Interviewer: This site on the bacterial enamine deaminase RidA mixes charged side chains, exposed backbone and small hydrophobic patches. How does an antibody cover it while replacing the hydrogen bonds that water supplies?

The target is: MPEIIKVKSGNLTEETSSYSRLVVAGDTIYVSNTAGRNYVTRELPEDVAGQARQALKNIEGALASVGASLRDVVRIRIFVPDRQDKEIVNRIIGETFKGIDPANTTLCTPLGKLELKVEFEVTAYRRRKPDEPEHRFAITLG

The starting Fv, numbered sequentially along each chain, is: VH: QITLKESGPTLVKPTQTLTLTCTVSGFSLTDYNVHWIRQPPGKALEWLGVIGGLQWAYYNAAFMSRLTITKDNSKNQVVLTMNNMDPVDTATYYCARGPGFNLALYYWGQGTLVTVSS VL: DIQMTQSPSSLSASVGDRVTITCKASQDIIRGLAWYQQKPGKAPKLLIYDASSRQTGVPDRFSGSGYGTDFTFTISSLQPEDIATYFCQQALISPFTFGQGTKLEIK

Computed backbone of the complex, before any changes:
């Protein structure tokens, strides 16, 4: 029987909108879409770069609560309302995930509040053995 | 080869601030979480907190008012700072790392004994 | 926080004996349990993770079992080098609390 673990952060919207900060299903970790608001201070940086960095820090904290880290991320989805912000967000993602190289989707789409300039959704995968190698290949697409 | 090593003062006076450094080798601090654990003499291990590659840190509630964990990726160092030390804080302090998502602490430093006394 | 209660607190056994140590969690931790061996003056060494998975290089006389709240660590045939203190750890969700330890001695 696959394990299901649901973790909440104490954020009120998780209760009112019936969602979890993350869900572990077997070896896969699903982290809810995450904004750049600090969970302790409630500060929201004014610029997209600050929001992106804080959102990634929030995701790291969620993953850390179940013993995972950014190394375990296999997929990131990027939501940025303003097309003009796409390049700086992608640069921050490139820095953060260098060598981790997850699958990537980027969308330019409105978010739930006007002041929100970026959100990320990540999926992570649980490694079963400490030394299990990662295999990397290069291909040419036609 | 993955290694962690704790360093810092072995004697601290009551009320002083403890600063310990965990120096790591063989892995990138941007990729892995590092934990701090302590063990008072003859007693159980106590988990203190964890820090990730983006400096997100989470602390055991019993210590969070006086505990800070930071890191410097360029120096391969994780730093524990604990304010207002008391004789009950006398313990061996360890840094440790798991292999990834597995929460078990596979890699440990040798530990450093910190004595808090007048 | 999830409390881990370990028993017995100390244990004496003879070489060749089967040794059993238990650990009880205050809440359901599924399989999020690790077992460590600690010799005097040394850091803990991971033996078992995910309740029953043996870490690389750990002899097969060491085993773990359990699910939910009740967990068991077993040494099938005690060897002289197994003198140590053994700890369990809740490894499901932070804070990752430890049991109080079991000191194992050879008669």
């Amino acid at each position: 029987m696959p394990e299901i673990i649901k973790v909440k952060s104490g954020n009120l919207t998780e209760e009112t909108s019936s969602y979890s900060r993350l869900v572990v299903a077997g070896d896969t970790i699903y982290v809810s879409n995450t904004a750049g608001r600090n969970y302790v201070t409630r500060e929201l940086p004014e610029d997209v770069a600050g929001q992106a960095r804080q959102a990634l820090k929030n995701i790291e904290g969620a993953l850390a609560s179940v013993g995972a880290s950014l190394r375990d991320v296999v997929r990131i989805r990027i939501f940025v309302p303003d097309r003009q912000d796409k390049e700086i967000v992608n640069r921050i993602i490139g820095e953060t995930f260098k060598g981790i190289d997850p699958a990537n989707t980027t969308l330019c789409t409105p978010l739930g509040k006007l002041e929100l300039k970026v959100e990320f959704e990540v999926t992570a995968y649980r490694r079963r053995k400490p030394d299990e190698p990662e295999h990397r290949f290069a291909i040419t697409l036609g | 080869q993955i290694t962690l090593k704790e360093s810092g003062p072995t004697l601290v006076k009551p009320t002083q601030t403890l600063t310990l450094t965990c120096t790591v080798s063989g892995f990138s601090l941007t990729d892995y979480n590092v934990h701090w654990i302590r063990q008072p003499p003859g007693k159980a291990l106590e988990w203190l907190g964890v820090i990730g590659g983006l400096q997100w840190a989470y602390y055991n509630a019993a210590f969070m008012s006086r505990l800070t964990i930071t890191k410097d990726n360029s120096k391969n160092q994780v730093v524990l700072t604990m304010n207002n030390m008391d004789p009950v804080d006398t313990a061996t302090y360890y840094c440790a790392r798991g292999p990834g998502f597995n929460l078990a602490l596979y890699y440990w430093g040798q530990g450093t004994l910190v004595t808090v006394s007048s | 926080d999830i409390q881990m209660t370990q028993s017995p607190s100390s244990l004496s056994a003879s070489v060749g004996d089967r040794v059993t140590i238990t650990c009880k969690a205050s809440q359901d931790i599924i399989r999020g349990l690790a077992w460590y061996q600690q010799k005097p003056g040394k850091a803990p060494k991971l033996l078992i993770y995910d309740a029953s998975s043996r870490q690389t290089g750990v002899p097969d006389r060491f085993s773990g079992s359990g699910y939910g709240t009740d967990f068991t660590f077993t040494i099938s045939s005690l060897q002289p080098e197994d003198i140590a203190t053994y700890f369990c750890q809740q490894a499901l969700i932070s804070p990752f609390t430890f049991g109080q330890g079991t000191k194992l001695e050879i008669k």

Designer: We can compare a series of mutants, each against the parent, meaning the best design so far. All structures and outcomes are predictions, with no affinity measurements behind them.

Interviewer: What do heavy-chain Y32D and N33F do?

Designer: Predicted binding is much weaker. In the parent, heavy-chain Y32 lies against target R71 and hydrogen-bonds to it, while N33 bonds to the target's A68 backbone. Phenylalanine cannot make that bond, but the mutant has no reliable model to show which change matters.

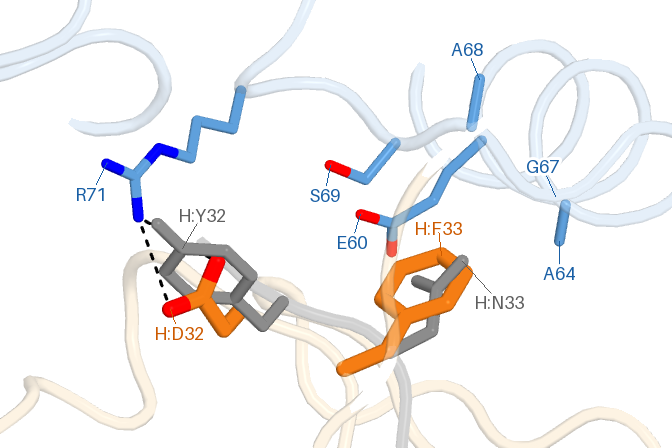
Heavy-chain Y32D and N33F near target A68 and R71, with old side chains gray, new ones orange and the target blue. The close-ups each come from a single predicted structure, whose polar contacts are dashed; only those that persist from model to model count as bonds in the text.

Interviewer: And heavy-chain G52R with F101H?

Designer: Predicted binding is sharply reduced, and the pose is uncertain. Arginine may crowd the space beside target E60, and histidine may suit the hydrophobic target residues I29, V66 and A68 less than phenylalanine does.

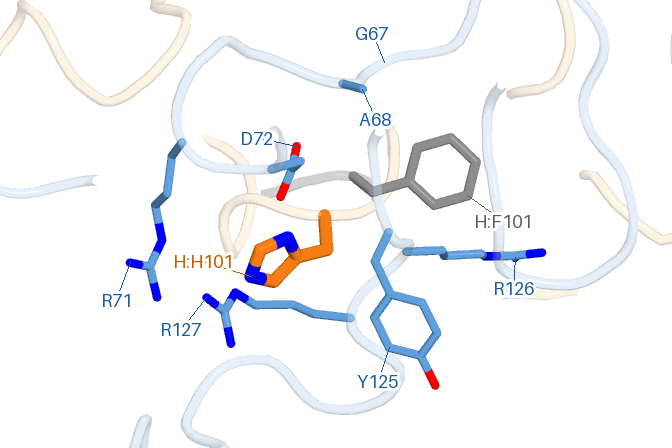
Heavy-chain F101H, overlaid on the parent's pose, near target A68 and R126.

Interviewer: What about heavy-chain D31Y with light-chain I30F?

Designer: Predicted binding is stronger, and both carry forward. The aspartate bonds to target S69 through its backbone; the tyrosine rests on target R71 and I100 and bonds to the K98 backbone. The phenylalanine covers target E3 and I5, as isoleucine does. Either mutation could be responsible.

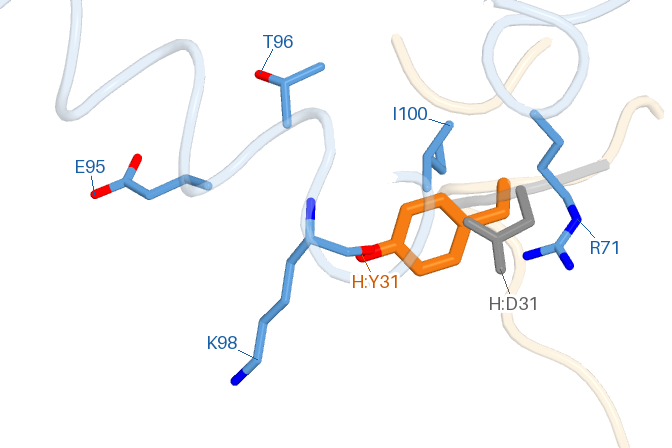
Heavy-chain D31Y beside target R71, K98 and I100.

Interviewer: How does light-chain R31H fare?

Designer: Predicted binding is essentially unchanged, so arginine stays. Histidine trades salt bridges with target E3 and D27 for hydrogen bonds to E3 and R128. Less repulsion from target R126 and R128 may offset the loss.

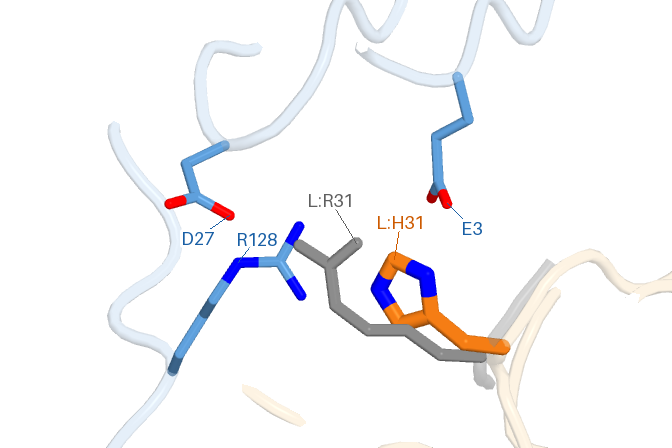
Light-chain R31H among target E3, D27 and R128.

Interviewer: And heavy-chain G100A?

Designer: It leaves predicted binding about level and is not kept. Both residues only graze the target. Neighboring heavy-chain F101 exchanges target R127 for I29 and V66, with no evident benefit.

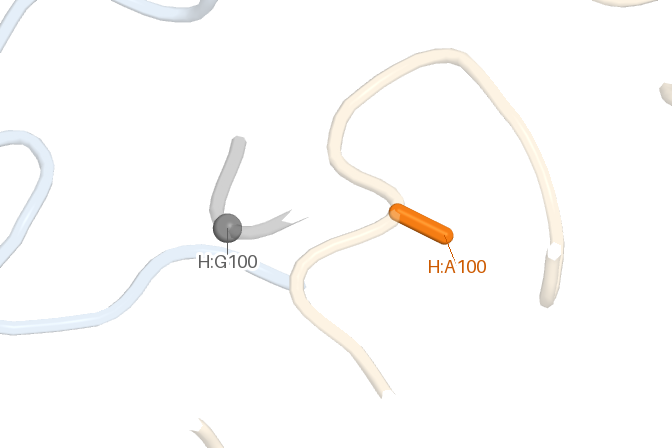
Heavy-chain G100A, with the parent overlaid on the mutant's pose.

Interviewer: What happens with heavy-chain N33S and light-chain F30Y?

Designer: Predicted binding is reduced. The shorter serine loses the bond to the target's A68 backbone. Tyrosine gains one to the target's I4 backbone but leaves I5, and light-chain I93 loses target V7. The new bond apparently cannot cover these losses.

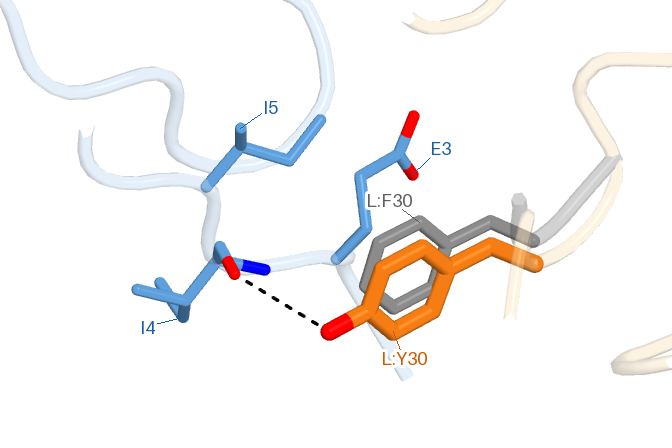
Light-chain F30Y beside target E3, I4 and I5.

Interviewer: And heavy-chain F101Y with light-chain F30N?

Designer: This mutant has weaker predicted binding. Tyrosine adds bonds to the backbone of target R128 and K129, but asparagine gives up the ring's packing against target E3 and I5. Light-chain R31 also loses its salt bridge to target D27.

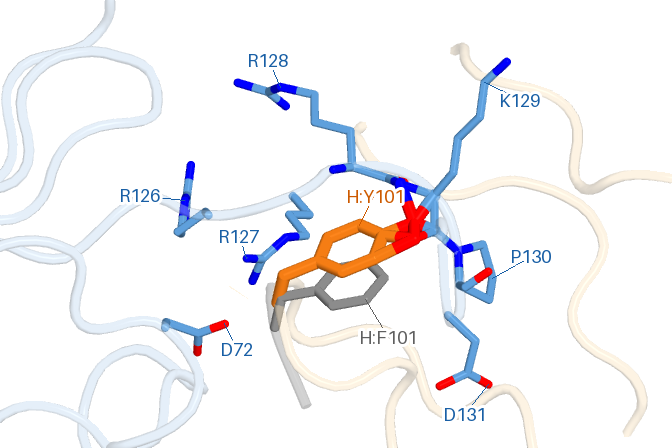
Heavy-chain F101Y along target R126 through D131.

Interviewer: What about heavy-chain G52N with light-chain T56Y?

Designer: Predicted binding falls steeply, leaving no dependable pose. The threonine has no lasting target contact, while the glycine sits by target E60, so crowding there is a plausible, unproven cause.

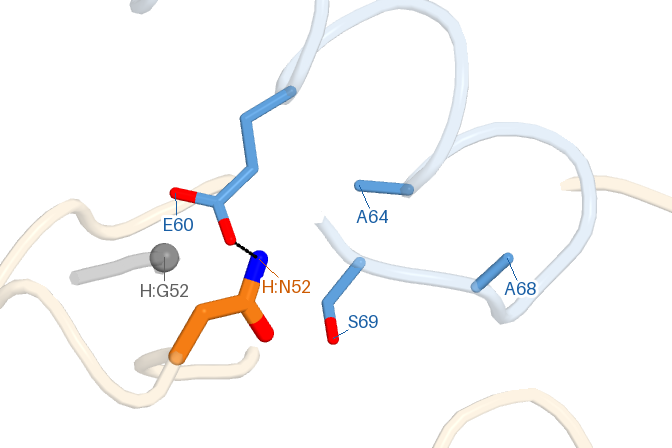
Heavy-chain G52N near target E60, A64 and A68.

Interviewer: And heavy-chain G52K with G53P?

Designer: Predicted binding is weaker. Lysine does find room, touching target E60 and bonding to the A68 backbone. However, proline, which lacks an amide hydrogen, loses glycine's backbone bond to target E60. Heavy-chain Y31 and Y32 also lose their bonds to target K98 and R71.

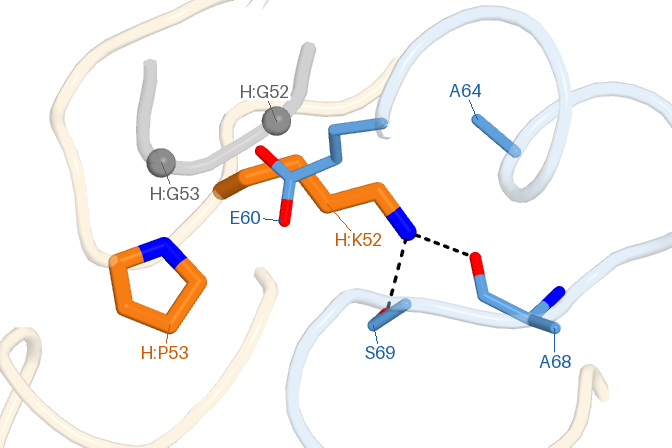
Heavy-chain G52K and G53P near target E60 and A68.

Interviewer: How about heavy-chain G52I with light-chain F30W?

Designer: The pair greatly reduces predicted binding. Both add bulk, isoleucine beside target E60 and tryptophan over target E3 and I5, but without a trustworthy pose any clash is conjecture.

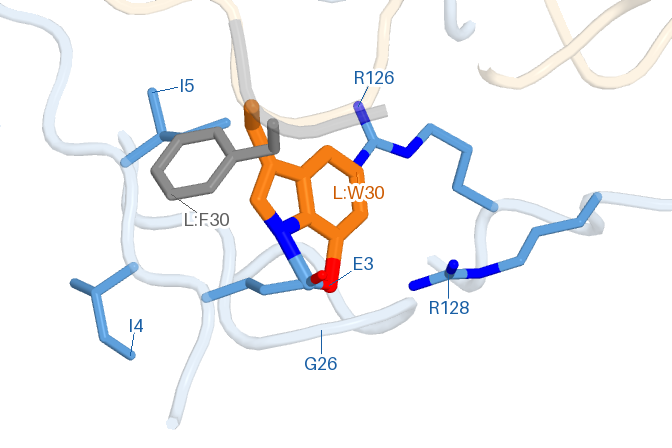
Light-chain F30W near target E3, I4 and I5.

Interviewer: And heavy-chain L54W with light-chain I93Y?

Designer: Predicted binding is far weaker, with no settled pose. The parent's leucine nestles among target L56, K57, E60 and L70, and its isoleucine meets target V7. Larger rings may fit these spots poorly.

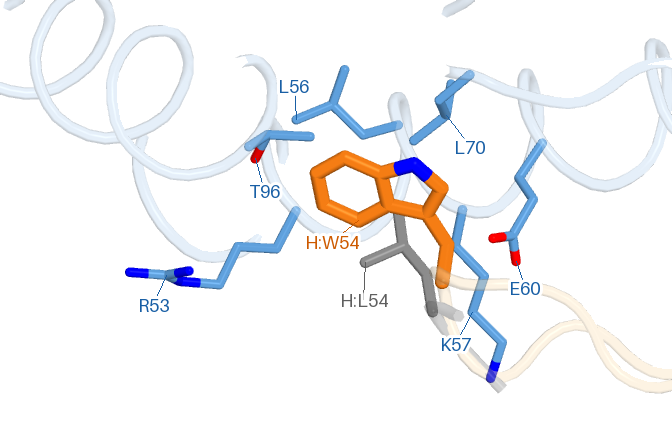
Heavy-chain L54W, overlaid on the parent's pose, among target L56, K57, E60 and L70.

Interviewer: What do heavy-chain F101Y and light-chain S94R give?

Designer: A large drop in predicted binding. The parent's serine lies against target S65, bonded backbone to backbone. Arginine might prevent so close an approach, though the model is too uncertain to tell.

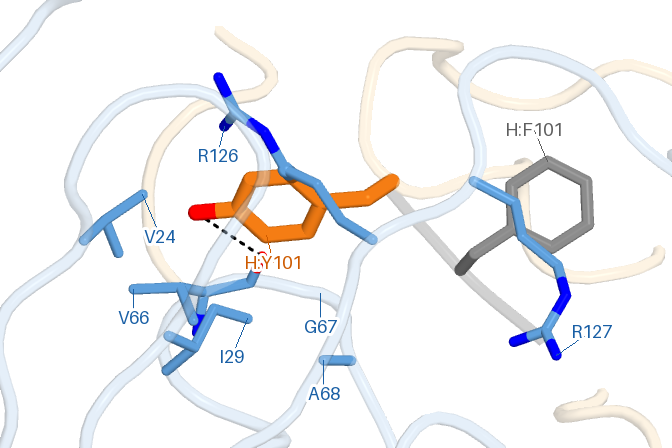
Heavy-chain F101Y near target V24, I29 and V66.

Interviewer: And heavy-chain W56T?

Designer: Predicted binding is much stronger, making this the parent. Tryptophan spreads across target K57, E60, G61 and A64. Threonine instead hydrogen-bonds to target E60 and the K57 backbone, while heavy-chain L54 gains a backbone bond to target K57 and contact with T96. Although heavy-chain Y58 loses contacts, this helix seems to prefer a small polar partner here.

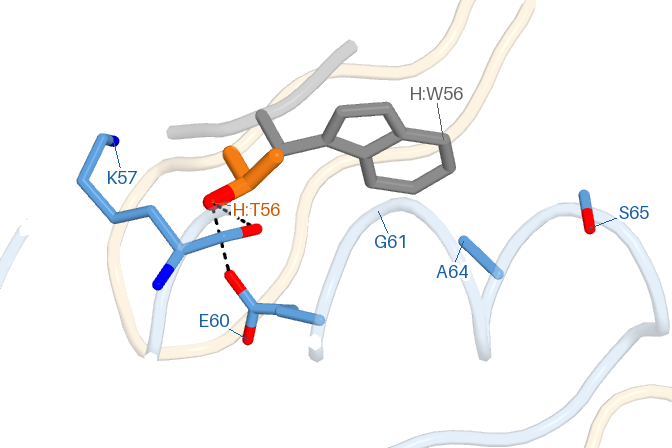
Heavy-chain W56T beside target K57, E60, G61 and A64.

Interviewer: What about heavy-chain Y31D with light-chain R31L?

Designer: Predicted binding hardly moves, and the parent stays. The tyrosine's contacts with target K98 and I100 disappear, as do the arginine's salt bridges with target E3 and D27. Heavy-chain T56 gains a bond to target K57, but the contacts do not readily explain the tolerance.

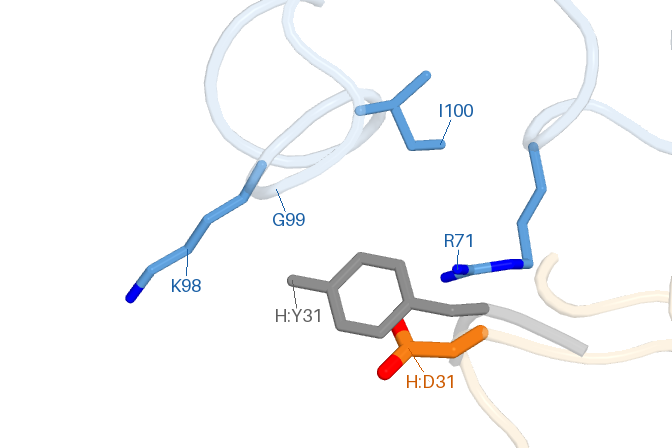
Heavy-chain Y31D near target R71, K98 and I100.

Interviewer: And heavy-chain F101Y with Y106D?

Designer: Predicted binding is improved, and both are kept. Where phenylalanine touches target R127 and P130, tyrosine settles against V24, I29, V66 and R126, its backbone bonding to that of target G67. Aspartate, replacing a ring with little contact, meets target P130 despite the like charge of nearby D131. Better hydrophobic burial may help, but F101Y also appears in poorer mutants, so it cannot take sole credit.

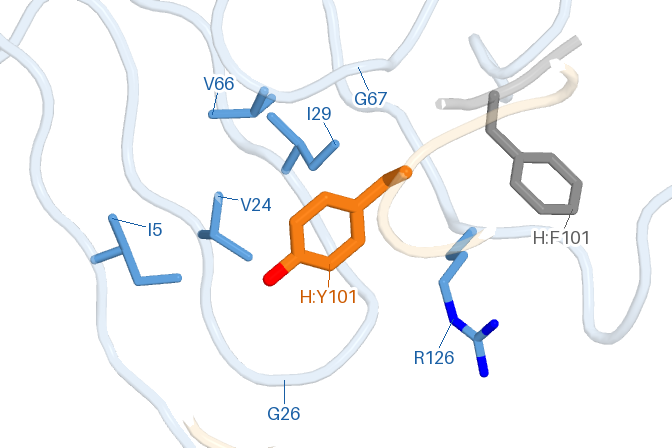
Heavy-chain F101Y near target V24, I29, V66 and R126, with the parent overlaid on the mutant's pose.

Interviewer: How do heavy-chain V50I and Y58N fare?

Designer: They strengthen predicted binding and carry forward. The longer isoleucine rests on target A64, which valine only brushes. Asparagine trades tyrosine's contact with target S65 for a bond to the G61 backbone. Together they appear to fit the helix more closely.

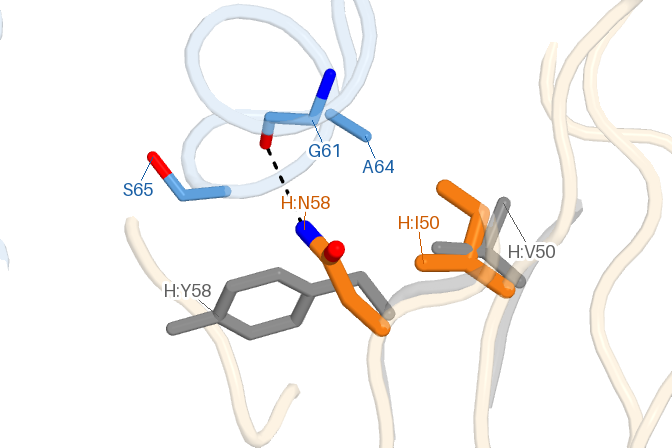
Heavy-chain V50I and Y58N beside target G61, A64 and S65.

Interviewer: Which design ranks highest overall?

Designer: That one, with predicted binding far stronger than the start's. It carries heavy-chain D31Y, V50I, W56T, Y58N, F101Y and Y106D, plus light-chain I30F.

Its sequence is: VH: QITLKESGPTLVKPTQTLTLTCTVSGFSLTYYNVHWIRQPPGKALEWLGIIGGLQTANYNAAFMSRLTITKDNSKNQVVLTMNNMDPVDTATYYCARGPGYNLALDYWGQGTLVTVSS VL: DIQMTQSPSSLSASVGDRVTITCKASQDIFRGLAWYQQKPGKAPKLLIYDASSRQTGVPDRFSGSGYGTDFTFTISSLQPEDIATYFCQQALISPFTFGQGTKLEIK

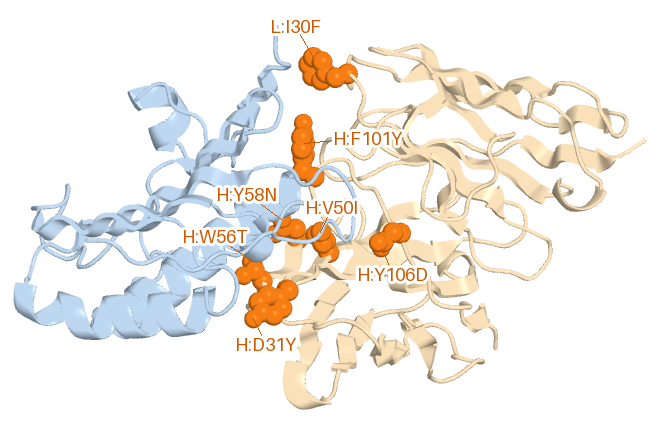
The whole final complex, target pale blue and binder pale orange, with side chains that differ from the start as orange spheres.

Interviewer: So what does this target want from a binder?

Designer: Along the target's E60 helix, the predictions favor compact hydrogen-bonding residues at heavy-chain 56 and 58, with aliphatic ones at 50 and 54. Only the threonine's benefit is shown in isolation. They also favor heavy-chain N33 facing the target's A68 backbone, an aromatic ring at heavy-chain 101 over target I29 and V66, and light-chain F30 on target I5. Position 31 in either chain seems more forgiving.

They disfavor replacing heavy-chain G52 and G53, removing the hydrogen bonds at heavy-chain 32 and 33, and adding bulk at heavy-chain 54 or light-chain 93 and 94, although all these cautions rest on paired mutations.